The surface that the binder covers on this target, an ABM domain-containing protein, spans a helical stretch, a loop and the strand near the end of the chain. It mixes nonpolar side chains with charged ones and exposed backbone.

Target sequence: MAKAYLQITLKINAPEREAATKVYTAYKEPFLSGISGAVSKELLVRDEDVQVLHGFTSEADAKAYLESDLFTNDVVVGLKDLLQAEPEIRIYSTF

Starting binder, a 92-residue minibinder: MEEKIREIKKDLEEIRKELKYLIKREKEQRGSEKGKEIKKELDKVVKLEELAQSMYKRMVENGDKPEDTVFWAYVLAKNILKMQEKLEKLMN

A model of the two together, with the target as the first chain:
């Protein structure tokens, strides 16, 4: 059960959505198996944007992931050319 | 928050200076297998620096400064500095 959620909201236009989904799919298992505290990863889709929703065992684990090579060097690099705006980041704790 | 934004600016100035230097160094190492690895890593740094600059510009111009997004921009700048240090070592 996740005790924290990291929401990364991305502006990606319809023609680029398939490429963004491939980045999401490519890095889902490395996230779940290699990132400390990772418990879930989902891609949420609506007309205006997409959101990668990450579940963590703690808020500290979510913050550590933002510092990780997997996120910075791989995921963000893979998404950079697909973005129409800067990512929005929000971290929530559950009660 | 204003202090984090000021530090982001300072780090981005350092990042840009170092990036210009690293780009020149990469040109000197083309044509080798090590040069291909250097180019690959340099391209990552270029993309991340562009994103960090865009995030900073939006913070300054729009005034919308969500705390978690500012935190990530701060961490991103620090990570770029670390990437540049590793890349310089690879070049040496």
């Amino acid at each position: 059960m996740a005790k924290a959620y990291l929401q990364i909201t991305l502006k990606i236009n319809a023609p680029e959505r398939e490429a963004a989904t491939k980045v999401y799919t490519a890095y889902k298992e490395p996230f779940l198996s290699g990132i400390s505290g990772a418990v879930s990863k989902e891609l949420l889709v609506r007309d205006e944007d997409v959101q990668v929703l990450h579940g963590f065992t703690s808020e500290a684990d979510a913050k550590a992931y933002l510092e990780s090579d997997l996120f910075t060097n791989d995921v963000v690099v893979g998404l950079k050319d697909l973005l129409q705006a800067e990512p929005e980041i929000r971290i929530y704790s559950t009660f | 928050m204003e202090e984090k934004i000021r530090e982001i600016k300072k780090d981005l100035e350092e990042i840009r200076k170092e990036l210009k230097y690293l780009i020149k160094r990469e040109k000197e190492q083309r044509g080798s297998e090590k040069g291909k690895e250097i180019k690959k890593e340099l391209d990552k740094v270029v993309k991340l620096e562009e994103l960090a600059q865009s995030m900073y510009k939006r913070m300054v111009e729009n005034g919308d400064k969500p705390e978690d997004t500012v935190f990530w921009a701060y961490v991103l700048a620090k990570n770029i500095l670390k990437m540049q240090e590793k890349l310089e070592k690879l070049m040496n």

The binder's second helix lies along target V76, V77, K80 and E86. Its third helix reaches from the strand at target I89 to I91 across to target L66, E67 and T72. All structures and effects described here are model predictions, untested by experiment. Every change is made in the binder, starting from the best design so far.

The model says P66Y strengthens the interface with the target. The proline, in the loop before the third helix, has no steady contact, whereas tyrosine rests against target R90. An aromatic ring suits arginine's long, flat-ended side chain, which may explain the gain. The change is carried forward.

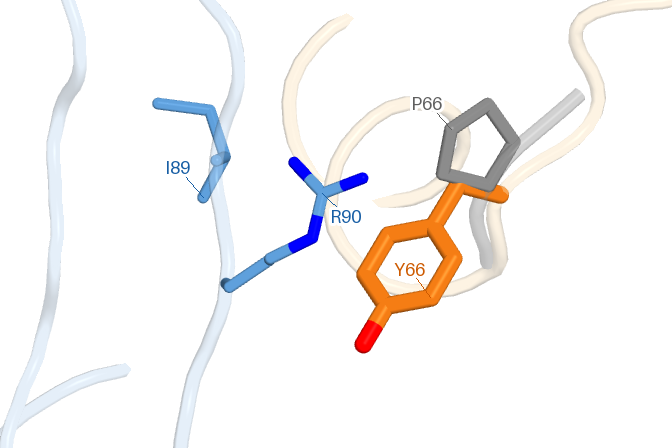
P66Y beside target I89 and R90, with the old side chain gray, the new one orange and target residues blue. Dashes in these pictures mark polar contacts in a single prediction; some don't hold up in repeat predictions, and the text doesn't count them.

In silico, the R58V/V75I variant's affinity declines sharply relative to the best design so far. On the second helix, valine still touches target E86 but gives up arginine's salt bridge and backbone hydrogen bond. On the third, isoleucine meets target E67 as valine did, while binder N79 loses its hydrogen bond to target T72. Either change could be responsible, and neither is kept.

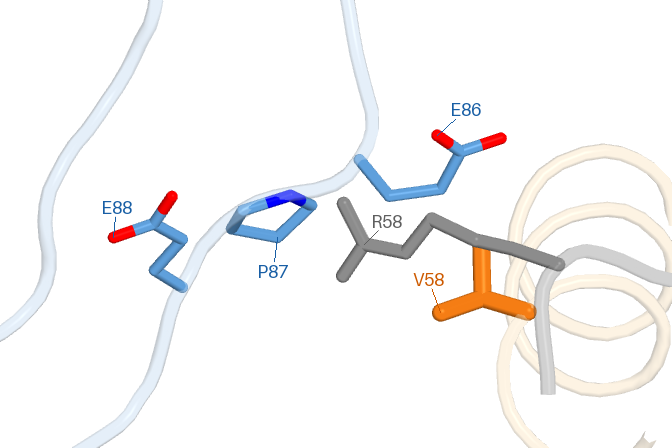
R58V near target E86, P87 and E88.

From what the model says, L76R likely diminishes binding greatly. The leucine, on the third helix, only grazes target T72, yet with arginine the binder cannot be placed reliably. So slight a contact does not explain the loss, though a charge may be hard to accommodate here. Leucine stays.

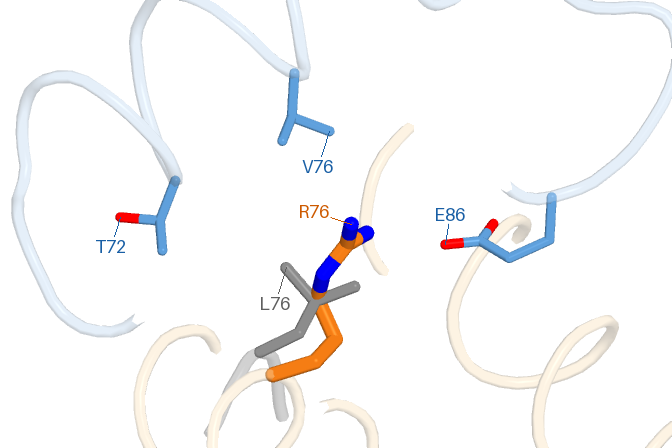
L76R near target T72, V76 and E86.

With L48V/S54K applied, binding is presumably much reduced, and no dependable complex emerges. On the second helix, L48 covers target V76 and V77, and S54 hydrogen-bonds to target E86. Valine may fall short or lysine may crowd the site, so the cause is open. Both are dropped.

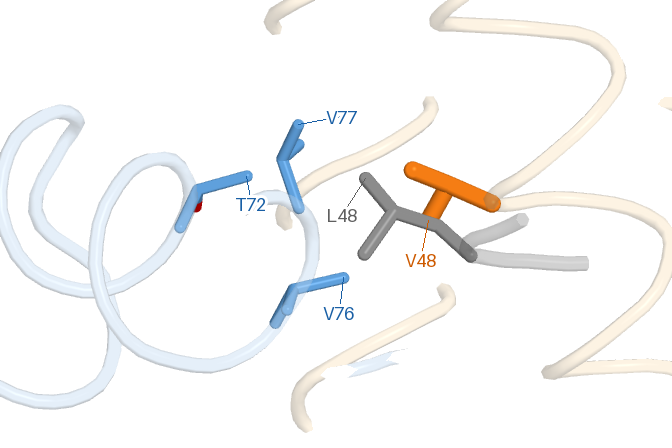
L48V facing target T72, V76 and V77.

The model says K44Y/S54Y severely weakens the interface. Binder K44 ordinarily leans on target V77, but with both tyrosines the binder's position becomes uncertain. This is another discarded pair that puts a large residue in place of S54, although neither isolates that change.

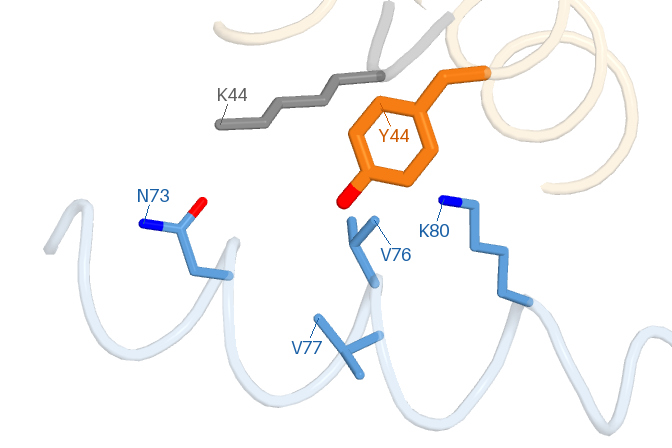
K44Y near target N73, V76, V77 and K80.

In silico, L51A/M83E falls far below the best design so far in affinity, and no convincing arrangement is found. Alanine removes most of a side chain that lies against target K80, while glutamate adds charge where methionine brushes target N73. Lost packing is one possible cause, and the pair is set aside.

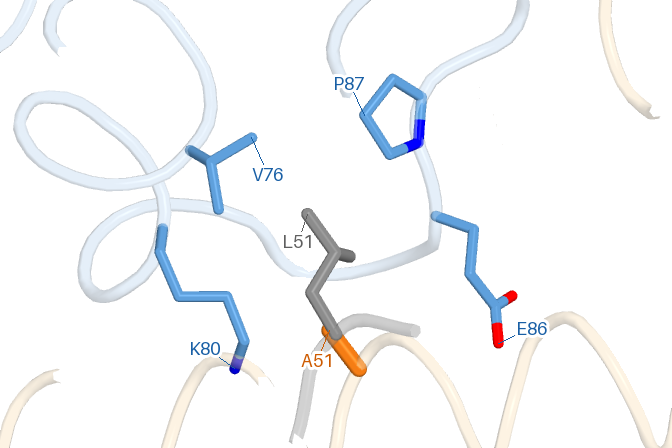
L51A near target V76, K80, E86 and P87.

Going by the model, F71L/L76F likely diminishes binding substantially. Binder F71, on the third helix, sits against target K63 and L66. The pair removes that ring and adds one at the position beside target T72, leaving the docking unresolved. The ring does not appear to be transferable, and neither change is retained.

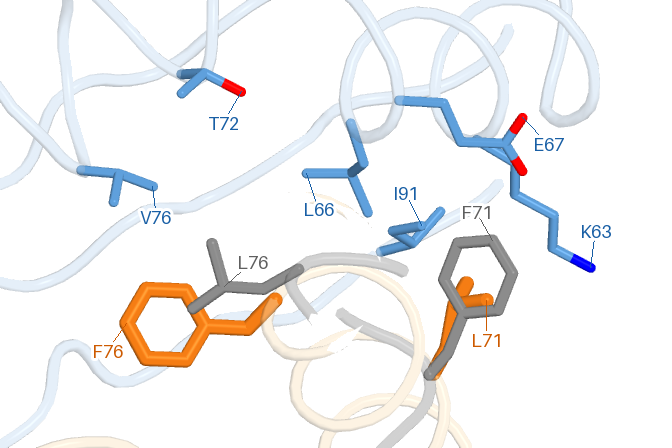
F71L/L76F with target K63, L66, E67, T72, V76 and I91.

With F71M applied, binding is presumably far weaker. Methionine loses target K63 and only skims target L66, and binder S54 no longer nestles against target E86. This single change suggests that a flexible nonpolar chain cannot replace the broad face of phenylalanine, which stays.

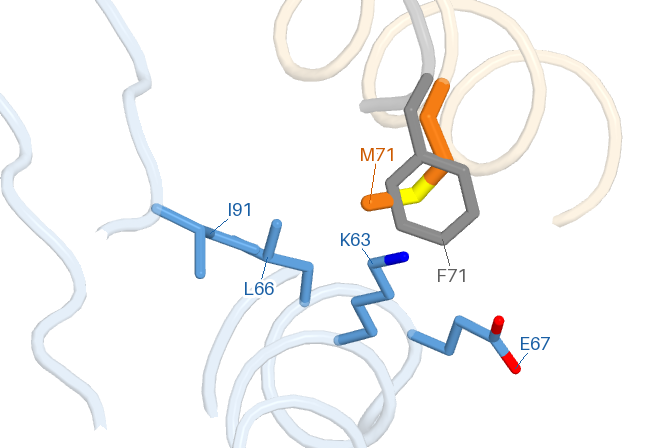
F71M near target K63, L66, E67 and I91.

The model says L51F/S54F greatly weakens the interface. F51 extends leucine's contact with target K80 to V76, L83 and P87, and F54 touches target A85 and E86. However, serine's hydrogen bond to E86 goes, binder K47 loses its packing against K80, and binder M55 parts from E86. Added bulk may disturb the fit of the second helix, and the pair is dropped.

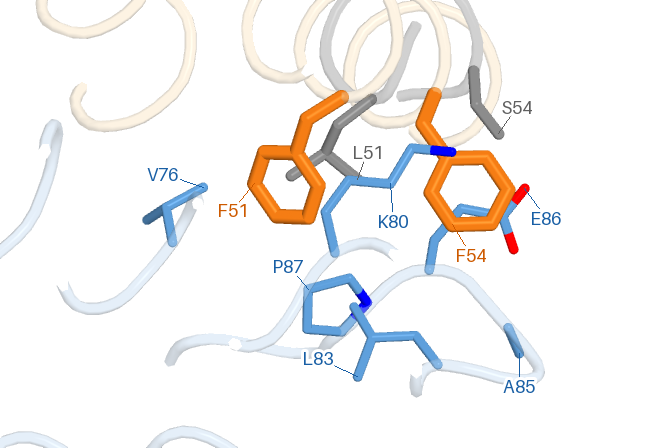
L51F/S54F with target V76, K80, L83, A85, E86 and P87.

In silico, the N79L variant's affinity drops steeply, and the model cannot settle on a complex. From the third helix, asparagine hydrogen-bonds to target T72 and the backbone of target E67. Leucine is similar in size but can make neither bond, which points to the amide as the useful feature. Asparagine remains.

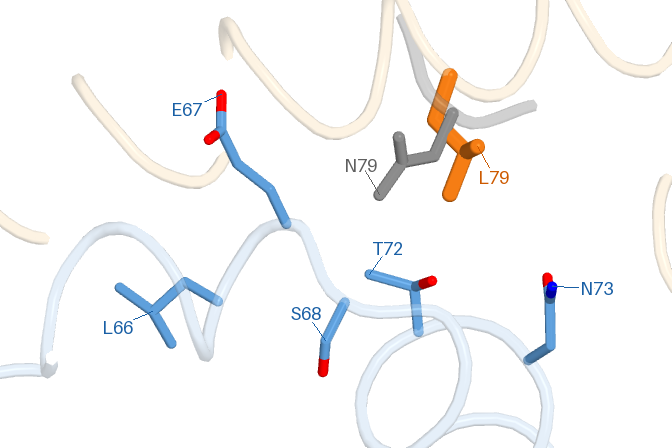
N79L near target L66, E67, S68, T72 and N73.

From what the model says, R58H/T69Q likely enhances binding. At the start of the third helix, glutamine keeps threonine's hydrogen bond to the backbone of target I89, adds one to that of P87 and lies against E88. Histidine makes only faint contact with target E86, so arginine's salt bridge is evidently dispensable in this combination. Glutamine's longer reach is a plausible but unisolated cause, and both changes are carried forward.

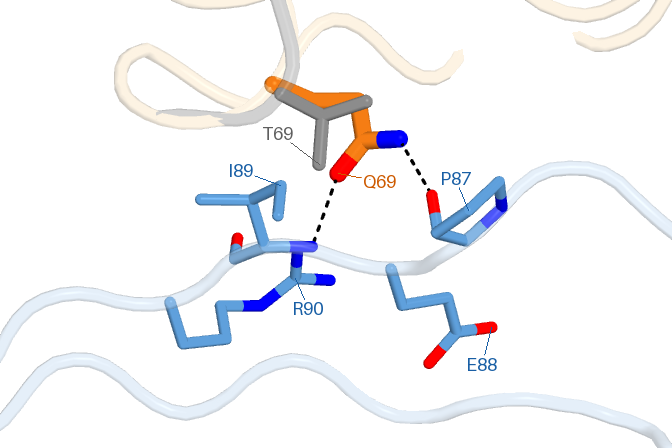
T69Q beside target P87, E88, I89 and R90.

With K47F/M59F applied, binding is presumably enhanced. On the second helix, phenylalanine trades lysine's salt bridge with target D81 for contact with V76 and V77, while still touching K80. Binder Y66 gains a hydrogen bond to the backbone of target I89, though binder E50 loses its salt bridge with K80. Covering the valines may help, but F59 could contribute indirectly despite having no steady target contact. Both changes are kept.

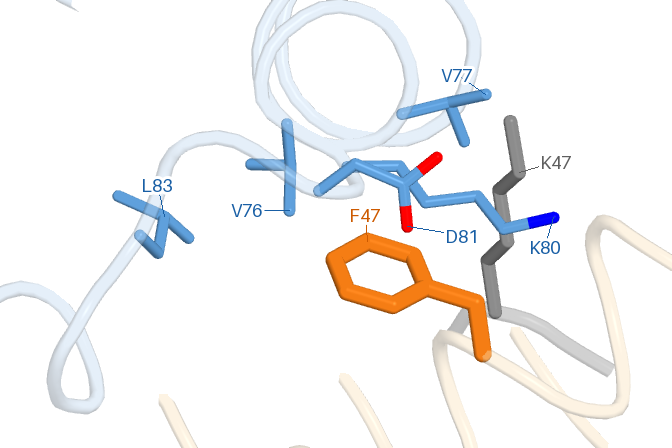
K47F near target V76, V77, K80, D81 and L83.

The model says F47D weakens the interface drastically. Aspartate still touches target K80, but abandons V76 and V77 and brings a negative charge close to D81. Lost nonpolar cover and repulsion probably outweigh the restored salt bridge from binder E50 to K80. Phenylalanine stays.

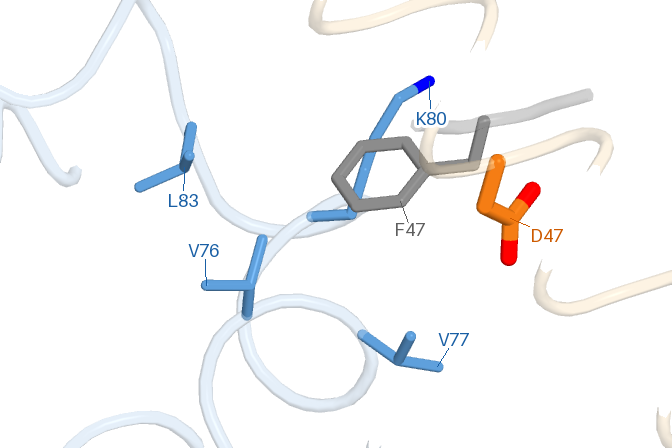
F47D near target V76, V77, K80 and L83.

In silico, the N79R variant's affinity declines relative to the best design so far. Arginine preserves the hydrogen bond to the backbone of target E67 and adds a salt bridge with target D69, but touches T72 without bonding to it. The milder loss than with leucine fits a site that favors both of asparagine's bonds, and arginine is not adopted.

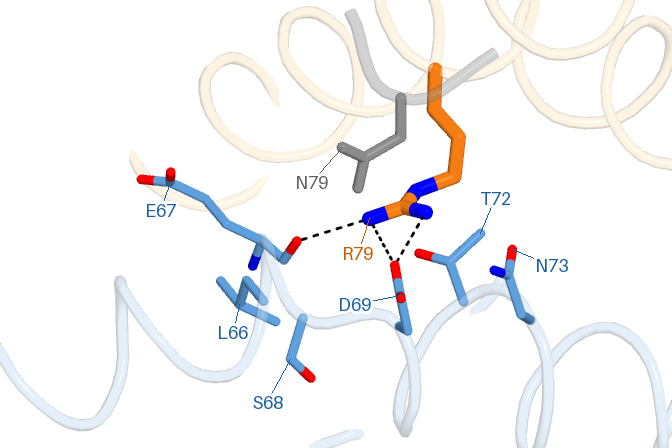
N79R near target L66, E67, S68, D69, T72 and N73.

By the model's account, L48W/D68F likely diminishes binding severely, leaving no trustworthy placement. Binder D68 lies along target I89, R90 and I91 and hydrogen-bonds to the backbone of I91, which a phenylalanine side chain cannot do. Tryptophan may also be too large against target V76 and V77. Both are discarded.

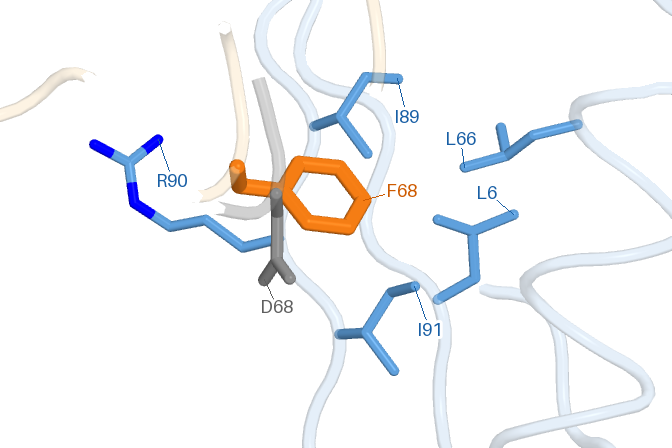
D68F, with the variant laid onto the earlier design's pose, near target L6, L66, I89, R90 and I91.

With L48F applied, binding is presumably reduced. The ring keeps target V76 and V77 and reaches T72, but binder N79 loses both hydrogen bonds and binder F47 slips off V77. The extra volume seems to unsettle neighboring contacts, so leucine is retained.

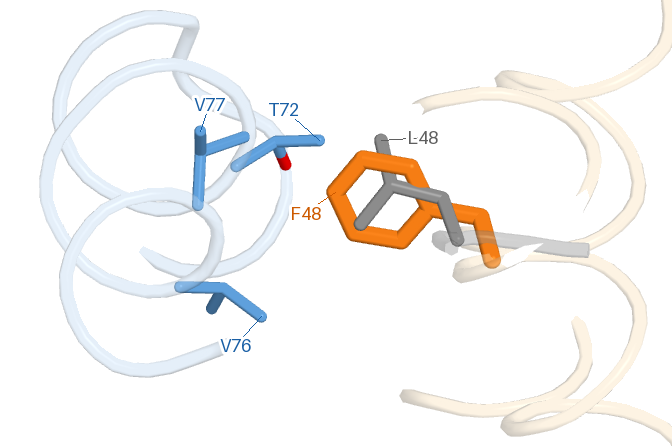
L48F facing target T72, V76 and V77.

The model says D68S/V75L greatly weakens the interface. Serine hydrogen-bonds to the backbone of target I89 but loses R90 and I91. Leucine adds target L66 to valine's contact with E67, while binder N79 loses both hydrogen bonds. The N79 bond to target T72 also vanished with R58V/V75I, hinting that position 75 has little spare room. Neither change is isolated or kept.

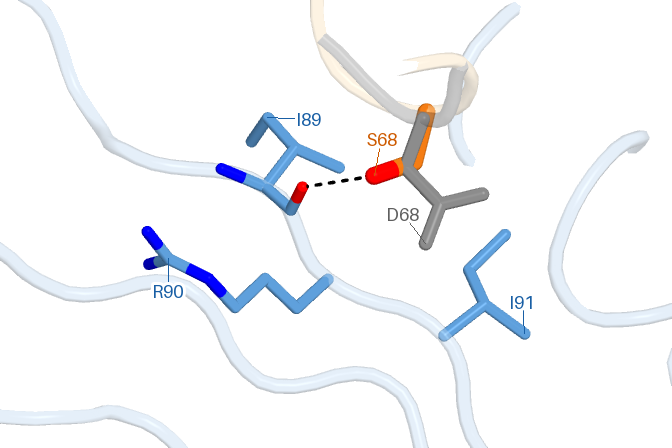
D68S beside target I89, R90 and I91.

In silico, the W72Y variant's affinity falls far below that of the best design so far. From the third helix, tyrosine still meets target L66, F71 and I89, but both it and binder L51 lose target P87. Tryptophan's larger double ring probably fills this nonpolar site better, and it stays.

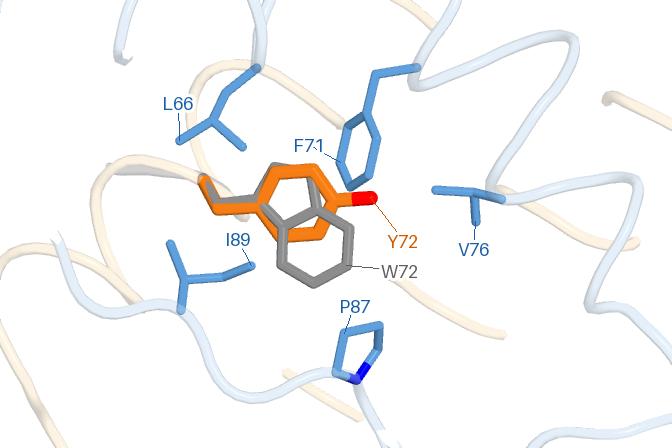
W72Y among target L66, F71, V76, P87 and I89.

The best design overall carries K47F/R58H/M59F/P66Y/T69Q. It is predicted to bind far better than the starting design, and its interface is modelled with confidence.

Final binder: MEEKIREIKKDLEEIRKELKYLIKREKEQRGSEKGKEIKKELDKVVFLEELAQSMYKHFVENGDKYEDQVFWAYVLAKNILKMQEKLEKLMN

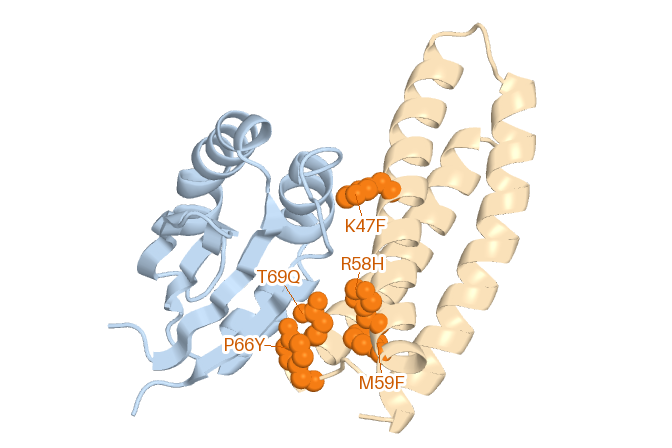
The final complex, with the target pale blue, the binder pale orange and side chains that differ from the start as orange spheres.

The predictions favor a nonpolar center built on binder W72, against target L66, F71, P87 and I89, and binder F71, against target K63 and L66. Beside it, binder F47 and L48 cover target V76 and V77, with leucine retained at binder positions 51 and 76 and valine at 75.

Around this center, they favor side chains that can hydrogen-bond. Binder Y66, D68 and Q69 engage the target backbone from P87 to I91, and Y66 also lies against target R90. Binder S54 and H58 bond to target E86 in the final model, while binder N79 links target T72 to the backbone of E67. Support for residues tested only in pairs is less direct.

In the binder, the predictions argue against negative charge at 47, arginine at 76, replacing the rings at 71 and 72, and losing the amide at 79. Extra bulk at 48 also fares poorly, as do the pairs that enlarge 54 or 75. On this surface, an added contact or salt bridge need not improve predicted binding when it displaces bonds already in place.